Mutating an antibody against a nitrate ABC transporter ATPase

The target is a nitrate ABC transporter ATPase from Coriobacteriia, possibly just one domain of it.

Target sequence: MTKCMRDVVLEDPMFGEFLVDKGFPFSVENPITELVTFEDVVQMRRLDKDAFLAEYDAYRSNGGRLAEGAGSR

The binder is an antibody Fv that starts as: VH: EVQLVQSGAEVKKPGASVKVSCKASGYTFTNYYIHWVRQAPGQGLEWIGGINLNNGRAFYRRKFQGRVTMTADTSTSTVYMELSSLRSEDTAVYYCARVELERQYFDYWGQGTLVTVSS VL: DVQVTQSPSSLSASVGDRVTITCRSSESNEEYESFIVYSWYLHKPGKAPQLLIYETSNRASGVPDRFSGSGSGTDFTLTISSLQPEDFATYYCQQIFFVISTFGQGTKVEIK

Co-folded model of the target and the binder:
């Protein structure tokens, strides 16, 4: 079975920070985080999975900050 | 033609369980969610939960957590909802509905299954 | 927990009347507003519910153009521009947040 987003974030806290910085509601405290998987989010938001994970790789390499032009506040 | 056909009406005593089936046809079963919604007499629609048929993962409204189980049999294109520890307030018509993944709306519904819980 | 409240709970109307039903969320969802969608359903006794409007304002396939939806934030509206005999039913709004659905309590539209 595919992990829920809560488990994903607990296993990789920096990915959780990335999701919140991108504006997603997936903090460990939010009930929705227990109900959906990353694949659900990809499908519902029509994400390009490979491009999204590449953004995360850049975020990780940039010390946990979004790349220039991402525009998150 | 998309169709969702549910099992027949059930009469149960308090404390029992009920298992309602929902057989889908006319589309690719594993590309959608199936959600369950009920309507008690004189009441509105109440969401129970659903199941992602691509990966088999179910999710439930907190109110029903621990009493409901949703499963699927892809070989027969059938979803099951089992509700345990039945109470009189569980008397309702139970609907399954297909849920559009990208637009997140309930586009096709089953005909409904009346579950009556009485002493 | 989010509650979704429809107004009015019931109404009486004649064929040809303009009918407006509102749907209001109990919580401001400004932080997550872009992830929330609203839909409207028609439900008649003994029949399955029928999708009318999805994503606030889009008519589902086969739904007549007398049905329209609008709204933003916490306030959403279904309008029937000229009520027809087949439109006497109970109407439900639905808030959707990812896989979570919350239905309004329903609005019964009855013949006057």
């Amino acid at each position: 079975m595919t992990k829920c987003m809560r488990d994903v974030v607990l296993e990789d806290p920096m990915f959780g920070e990335f999701l919140v910085d991108k504006g997603f509601p997936f903090s460990v405290e939010n009930p929705i985080t227990e109900l959906v998987t990353f694949e659900d989010v990809v499908q519902m938001r029509r994400l390009d999975k490979d491009a999204f994970l590449a953004e995360y790789d850049a975020y990780r390499s940039n010390g946990g900050r979004l790349a220039e032009g991402a525009g998150s506040r | 033609e998309v169709q969702l056909v549910q099992s027949g009406a059930e009469v149960k005593k308090p404390g029992a369980s009920v298992k309602v089936s929902c057989k889908a046809s006319g589309y690719t079963f594993t590309n959608y969610y199936i959600h369950w919604v009920r309507q008690a007499p004189g009441q509105g629609l109440e969401w129970i939960g659903g199941i992602n048929l691509n990966n088999g993962r179910a999710f439930y409204r907190r109110k029903f957590q621990g009493r409901v189980t949703m499963t699927a049999d892809t070989s027969t294109s059938t979803v099951y909802m089992e509700l345990s520890s039945l109470r009189s307030e569980d008397t309702a018509v139970y609907y399954c509905a297909r849920v559009e993944l990208e637009r997140q709306y309930f586009d096709y519904w089953g005909q409904g299954t009346l579950v009556t819980v009485s002493s | 927990d989010v509650q979704v409240t429809q107004s009015p709970s019931s109404l009486s109307a004649s064929v040809g009347d303009r009918v407006t039903i509102t749907c209001r969320s109990s919580e401001s969802n400004e932080e997550y507003e872009s992830f929330i969608v609203y839909s409207w359903y028609l439900h008649k006794p003994g029949k399955a519910p029928q999708l009318l409007i999805y994503e606030t304002s889009n008519r589902a396939s086969g739904v007549p153009d007398r049905f329209s939806g609008s709204g933003s934030g916490t306030d959403f509206t279904l309008t029937i521009s000229s009520l027809q005999p087949e439109d006497f039913a109970t109407y439900y709004c639905q808030q959707i947040f990812f896989v979570i659905s919350t239905f309004g309590q329903g609005t019964k539209v009855e013949i006057k």

The site combines target loop residues, including T2, C4, G23 to F26, V36, T37 and R46, with the helical residues I32, E34, L35, D40 and Q43 to R45. Antibody residues are marked VH or VL, and unmarked residues belong to the target. Numbering runs sequentially along each chain and follows no antibody scheme. All structures and outcomes here are computed predictions, untested by experiment. Each round mutates the best design so far, called the parent sequence.

Would VL Y32W + VL F97K make the binder better? Both original rings lie against P25, while VL Y32 also hydrogen-bonds to N30 and VL F97 touches I32. Probably not; the variant looks far worse. It cannot be placed reliably on the target. Putting a charge beside nonpolar P25 and I32 may be costly, but either mutation could be responsible.

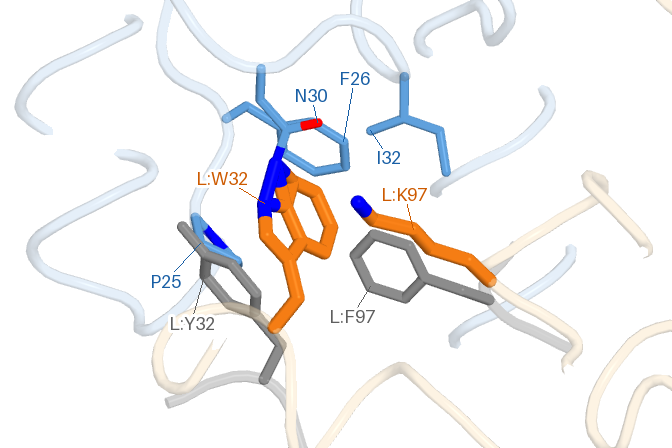
VL Y32W + VL F97K near P25, F26, N30 and I32, with old side chains gray, new ones orange and target residues blue. In every panel, a dashed line is a polar contact in that particular model; only those that persist from model to model count as bonds in the text.

Is VH Q104I, at a CDR-H3 position resting on M44, tolerated without loss of affinity? No, predicted affinity falls. The binding arrangement becomes uncertain, so contacts cannot explain why a nonpolar replacement fares poorly beside a methionine.

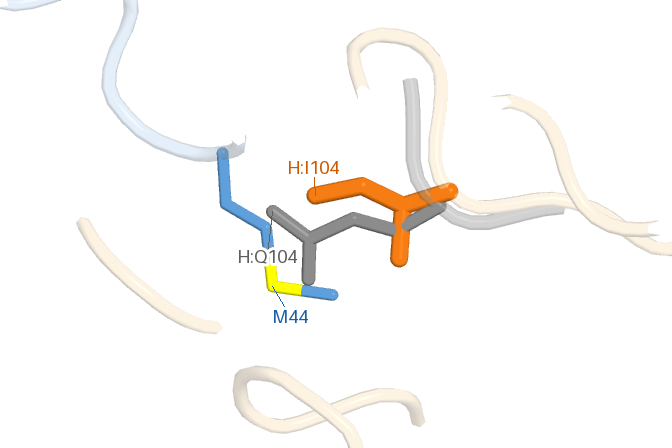
VH Q104I beside target M44.

VH R57 touches C4 and T37 and hydrogen-bonds to the backbone of E34 and L35, while VH E102 forms a salt bridge with R46. How does VH R57K + VH E102I look for binding? Very poor; modelled binding deteriorates sharply, and no dependable pose emerges. Isoleucine cannot pair with the charge of R46, and lysine offers fewer hydrogen bonds than arginine, so both changes may matter.

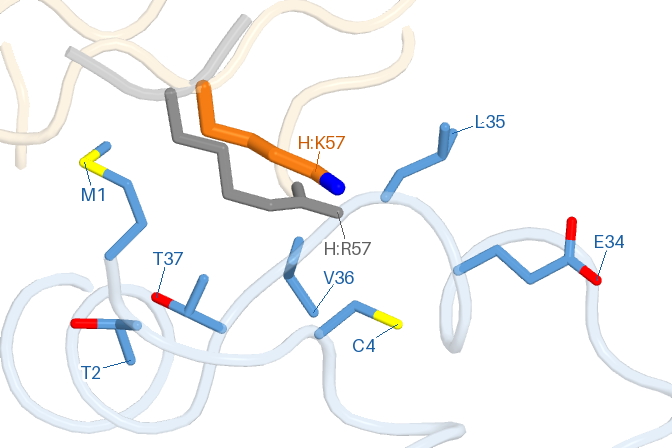
VH R57K with target T2, C4 and E34 to T37.

Would VH Q104M, another replacement for the glutamine against M44, improve the binder? Probably not; it looks worse, again with an unsettled pose. Since branched and flexible nonpolar side chains both lose ground, the polar amide may be useful here.

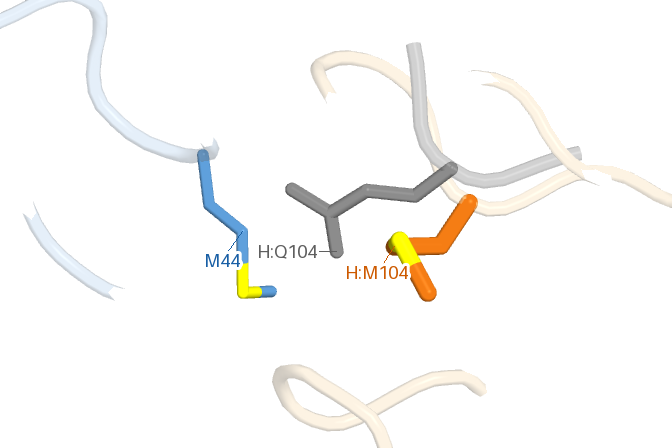
VH Q104M beside target M44.

VL S34 makes a backbone hydrogen bond with R45, and VL F98 in CDR-L3 nestles among P25, F26, I32, M44 and R45. Does affinity survive VL S34Y + VL F98G? No, a large loss is predicted, and the antibody has no clear placement. Glycine probably empties the space that the ring fills, although this round does not separate the two mutations.

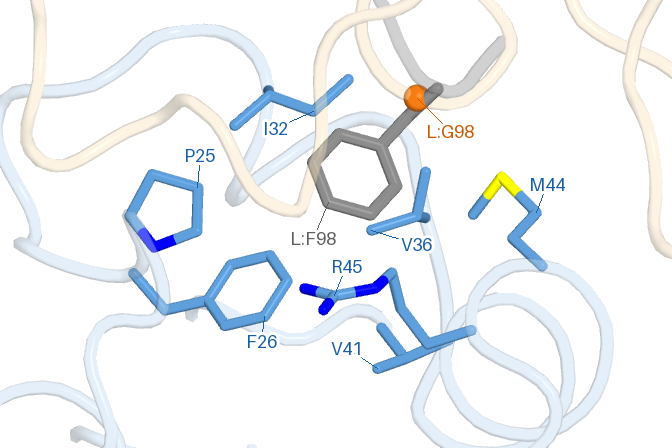
VL F98G among target P25, F26, I32, M44 and R45.

What does VH Y33Q do for binding, given that this CDR-H1 tyrosine hydrogen-bonds to D40 and leans on M44? The outlook is poor; computed binding weakens. Glutamine makes no lasting contact, though VH L101 now meets Q43. The rigid ring seems to supply packing and position a polar group in a way that glutamine cannot.

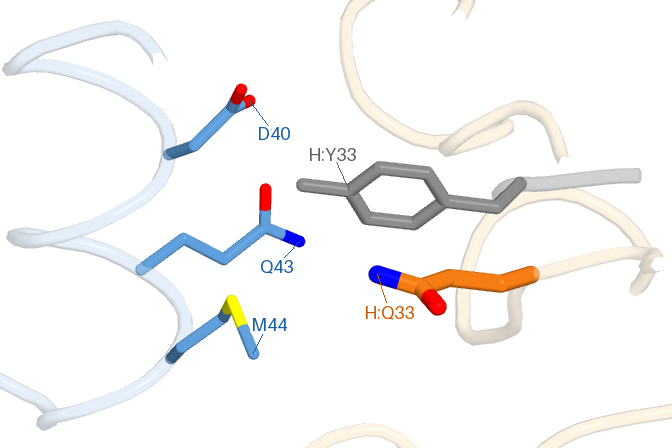
VH Y33Q near target D40, Q43 and M44.

Would VH Y33E + VH E102Y help, replacing both the tyrosine at D40 and M44 and the glutamate paired with R46? Probably not; it looks much worse. With no trustworthy pose, the reason is a chemical guess: one mutation brings a negative charge toward acidic D40, and the other removes a salt bridge.

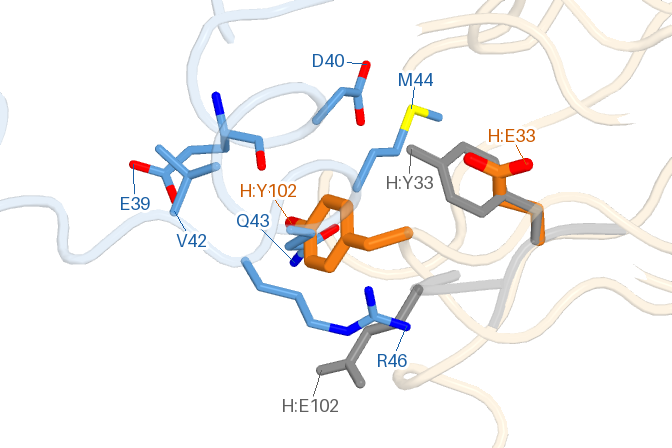
VH Y33E + VH E102Y laid onto the parent's pose, near target D40, Q43, M44 and R46.

Is VH N55I tolerated in CDR-H2, where the asparagine only grazes T2 and T37? Yes, and predicted affinity even improves. Isoleucine settles against T2 and C4, suggesting that a nonpolar side chain makes better use of this surface. VH Y33 and VH N52 gain hydrogen bonds to the L35 backbone, while VH Y33 leaves M44 and VH R57 leaves C4 and the E34 backbone. This variant becomes the parent sequence.

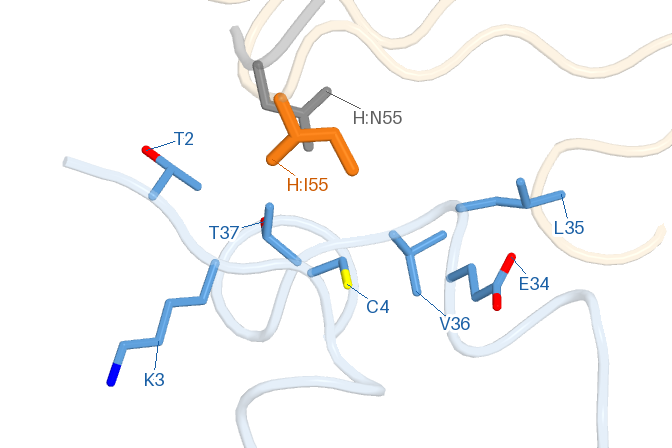
VH N55I near target T2, C4 and T37, with the old binder laid onto the new pose.

VH N52 now hydrogen-bonds to D40 and the L35 backbone, so how does VH N52Y look? Poor; binding is expected to decline. The tyrosine reaches M44, the pose shifts, and VH Y33 loses its hold on L35 and D40. The ring is probably too large for the earlier arrangement, and new contacts from VH I55 and VH R57 apparently do not compensate.

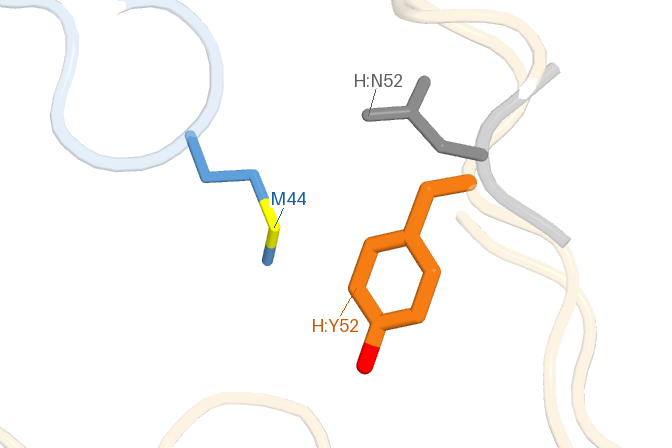
VH N52Y beside target M44, with the old binder laid onto the new pose.

Would VL S34Y alone make a better binder, at the CDR-L1 position that has a backbone hydrogen bond with R45? Probably not; it looks worse. That bond persists, so the contacts leave the decline unexplained.

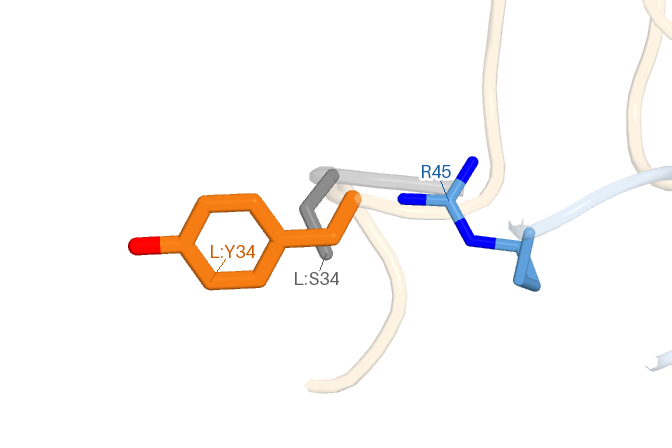
VL S34Y beside target R45.

VH I55 rests on T2 and C4, and VL F98 on P25, F26, I32 and M44. Can VH I55T + VL F98Y be made without losing affinity? No, modelled affinity drops. Tyrosine keeps the ring's contacts and adds V41 and R45, but threonine merely brushes T2, and the L35 backbone bonds gained with VH N55I disappear. Undoing that gain is a plausible cause, though the added hydroxyl on the ring could also carry a cost.

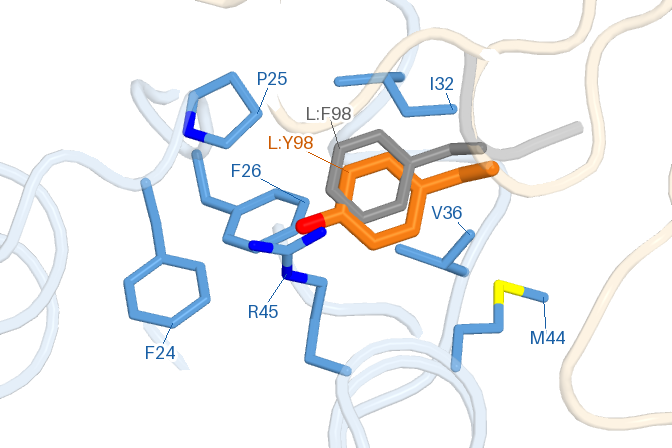
VL F98Y among target P25, F26, I32, M44 and R45.

In the parent sequence, VH R57 forms a salt bridge with E34, while VH R103 sits close to the likewise positive R46. How does VH R57K + VH R103H look for binding? Promising: predicted binding improves. Lysine keeps the salt bridge and lies along E34 and L35, and histidine hydrogen-bonds to R46. Closer packing and relief of repulsion may both contribute, and both mutations are carried forward. The result also casts suspicion on VH E102I in the earlier pairing with VH R57K, although the parent differs.

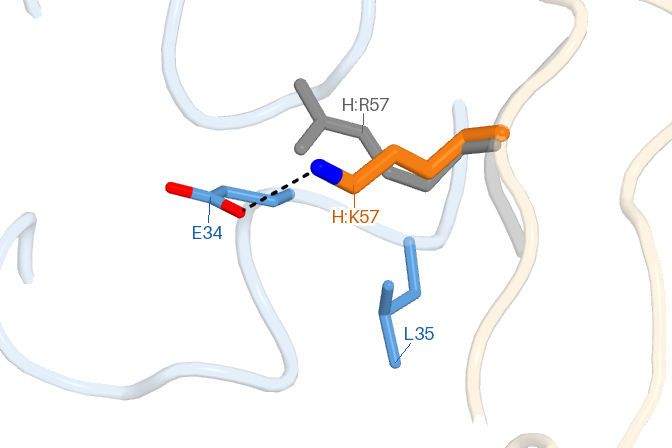
VH R57K beside target E34 and L35.

Would VH N52S improve the binder, shortening the residue that bonds to D40 and the L35 backbone? Probably, yes. Serine has no stable contact of its own, but VH N54 gains a hydrogen bond from its backbone to that of T2, and VH I55 trades T2 for V36 and T37. A small residue may let CDR-H2 seat better, which also fits the setback with tyrosine. The mutation joins the parent sequence.

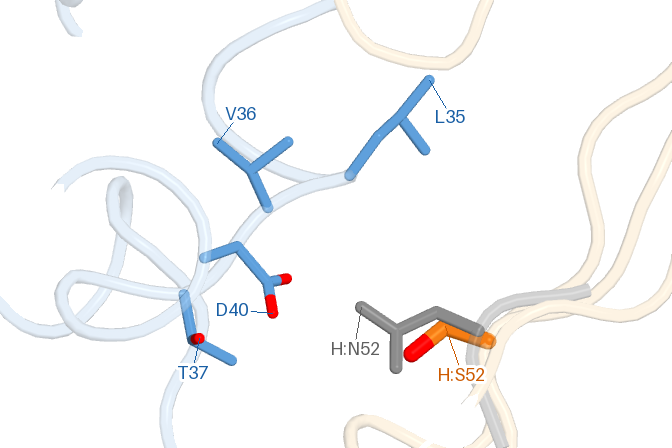
VH N52S near target L35, V36, T37 and D40.

Is VL E55G tolerated, given the salt bridge between this CDR-L2 glutamate and R46? No, computed affinity falls steeply. Glycine makes no consistent contact, and elsewhere VH N54 loses contacts with T2 and VH L101 with D40. The charge pair appears to help anchor the wider interface.

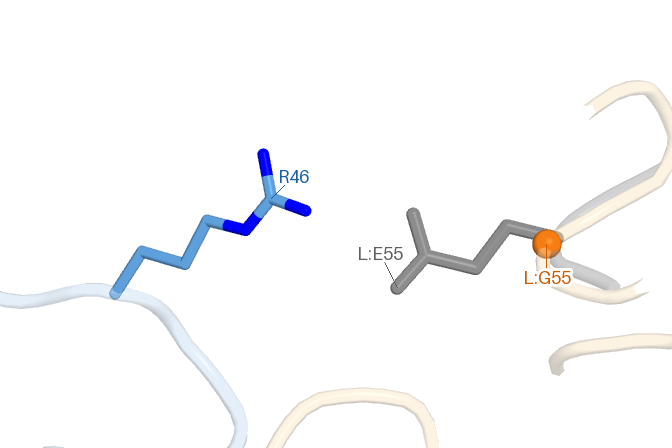
VL E55G beside target R46.

How does binding fare with VL S34W, another change to the serine that has a backbone bond with R45? Poorly; it deteriorates in the prediction. Tryptophan loses the bond and only skims R45. Together with the tyrosine result, this suggests that bulky rings do not suit the position.

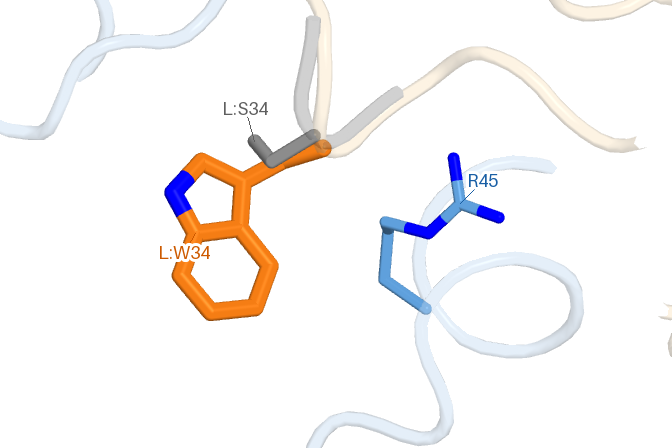
VL S34W beside target R45.

Would VH L101F make the binder better, where the CDR-H3 leucine fits against D40, Q43 and M44? Probably not; it looks far worse. Phenylalanine retains only D40, and VH N54 loses contacts with T2. A broad, flat ring seems to match this helical surface less well than leucine does.

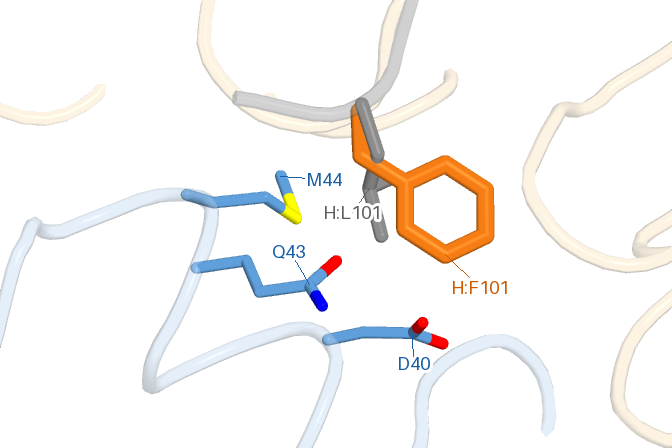
VH L101F near target D40, Q43 and M44.

The best design overall carries VH N52S + VH N55I + VH R57K + VH R103H. It is predicted to bind far better than the start, with a confidently modelled interface.

Its sequence is: VH: EVQLVQSGAEVKKPGASVKVSCKASGYTFTNYYIHWVRQAPGQGLEWIGGISLNIGKAFYRRKFQGRVTMTADTSTSTVYMELSSLRSEDTAVYYCARVELEHQYFDYWGQGTLVTVSS VL: DVQVTQSPSSLSASVGDRVTITCRSSESNEEYESFIVYSWYLHKPGKAPQLLIYETSNRASGVPDRFSGSGSGTDFTLTISSLQPEDFATYYCQQIFFVISTFGQGTKVEIK

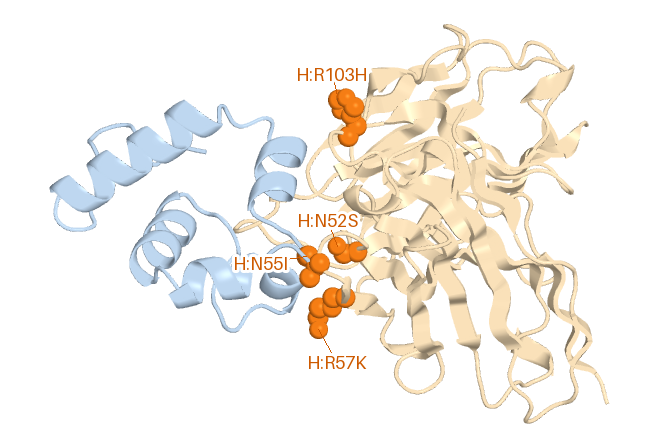
The whole final complex, with the target pale blue, the binder pale orange and side chains that differ from the start as orange spheres.

What does this target want from a binder? Around R46, the predictions favor acidic partners at VL E55 and probably VH E102, with histidine as a hydrogen-bonding neighbor at VH 103. Over the nonpolar patch around P25 and I32, they favor keeping the rings of VL Y32, VL F97 and VL F98, though that evidence comes from paired mutations. Along the helix bearing D40 and M44, they favor the ring and hydroxyl of VH Y33, aliphatic VH L101 and polar VH Q104.

In CDR-H2, the preferred combination is a small serine at VH 52, a nonpolar isoleucine at VH 55 and a positive residue facing E34 at VH 57. The predictions argue against removing the acids near R46, replacing VH Y33, making VH 104 nonpolar, or placing bulky aromatics at VH 52, VH 101 or VL 34.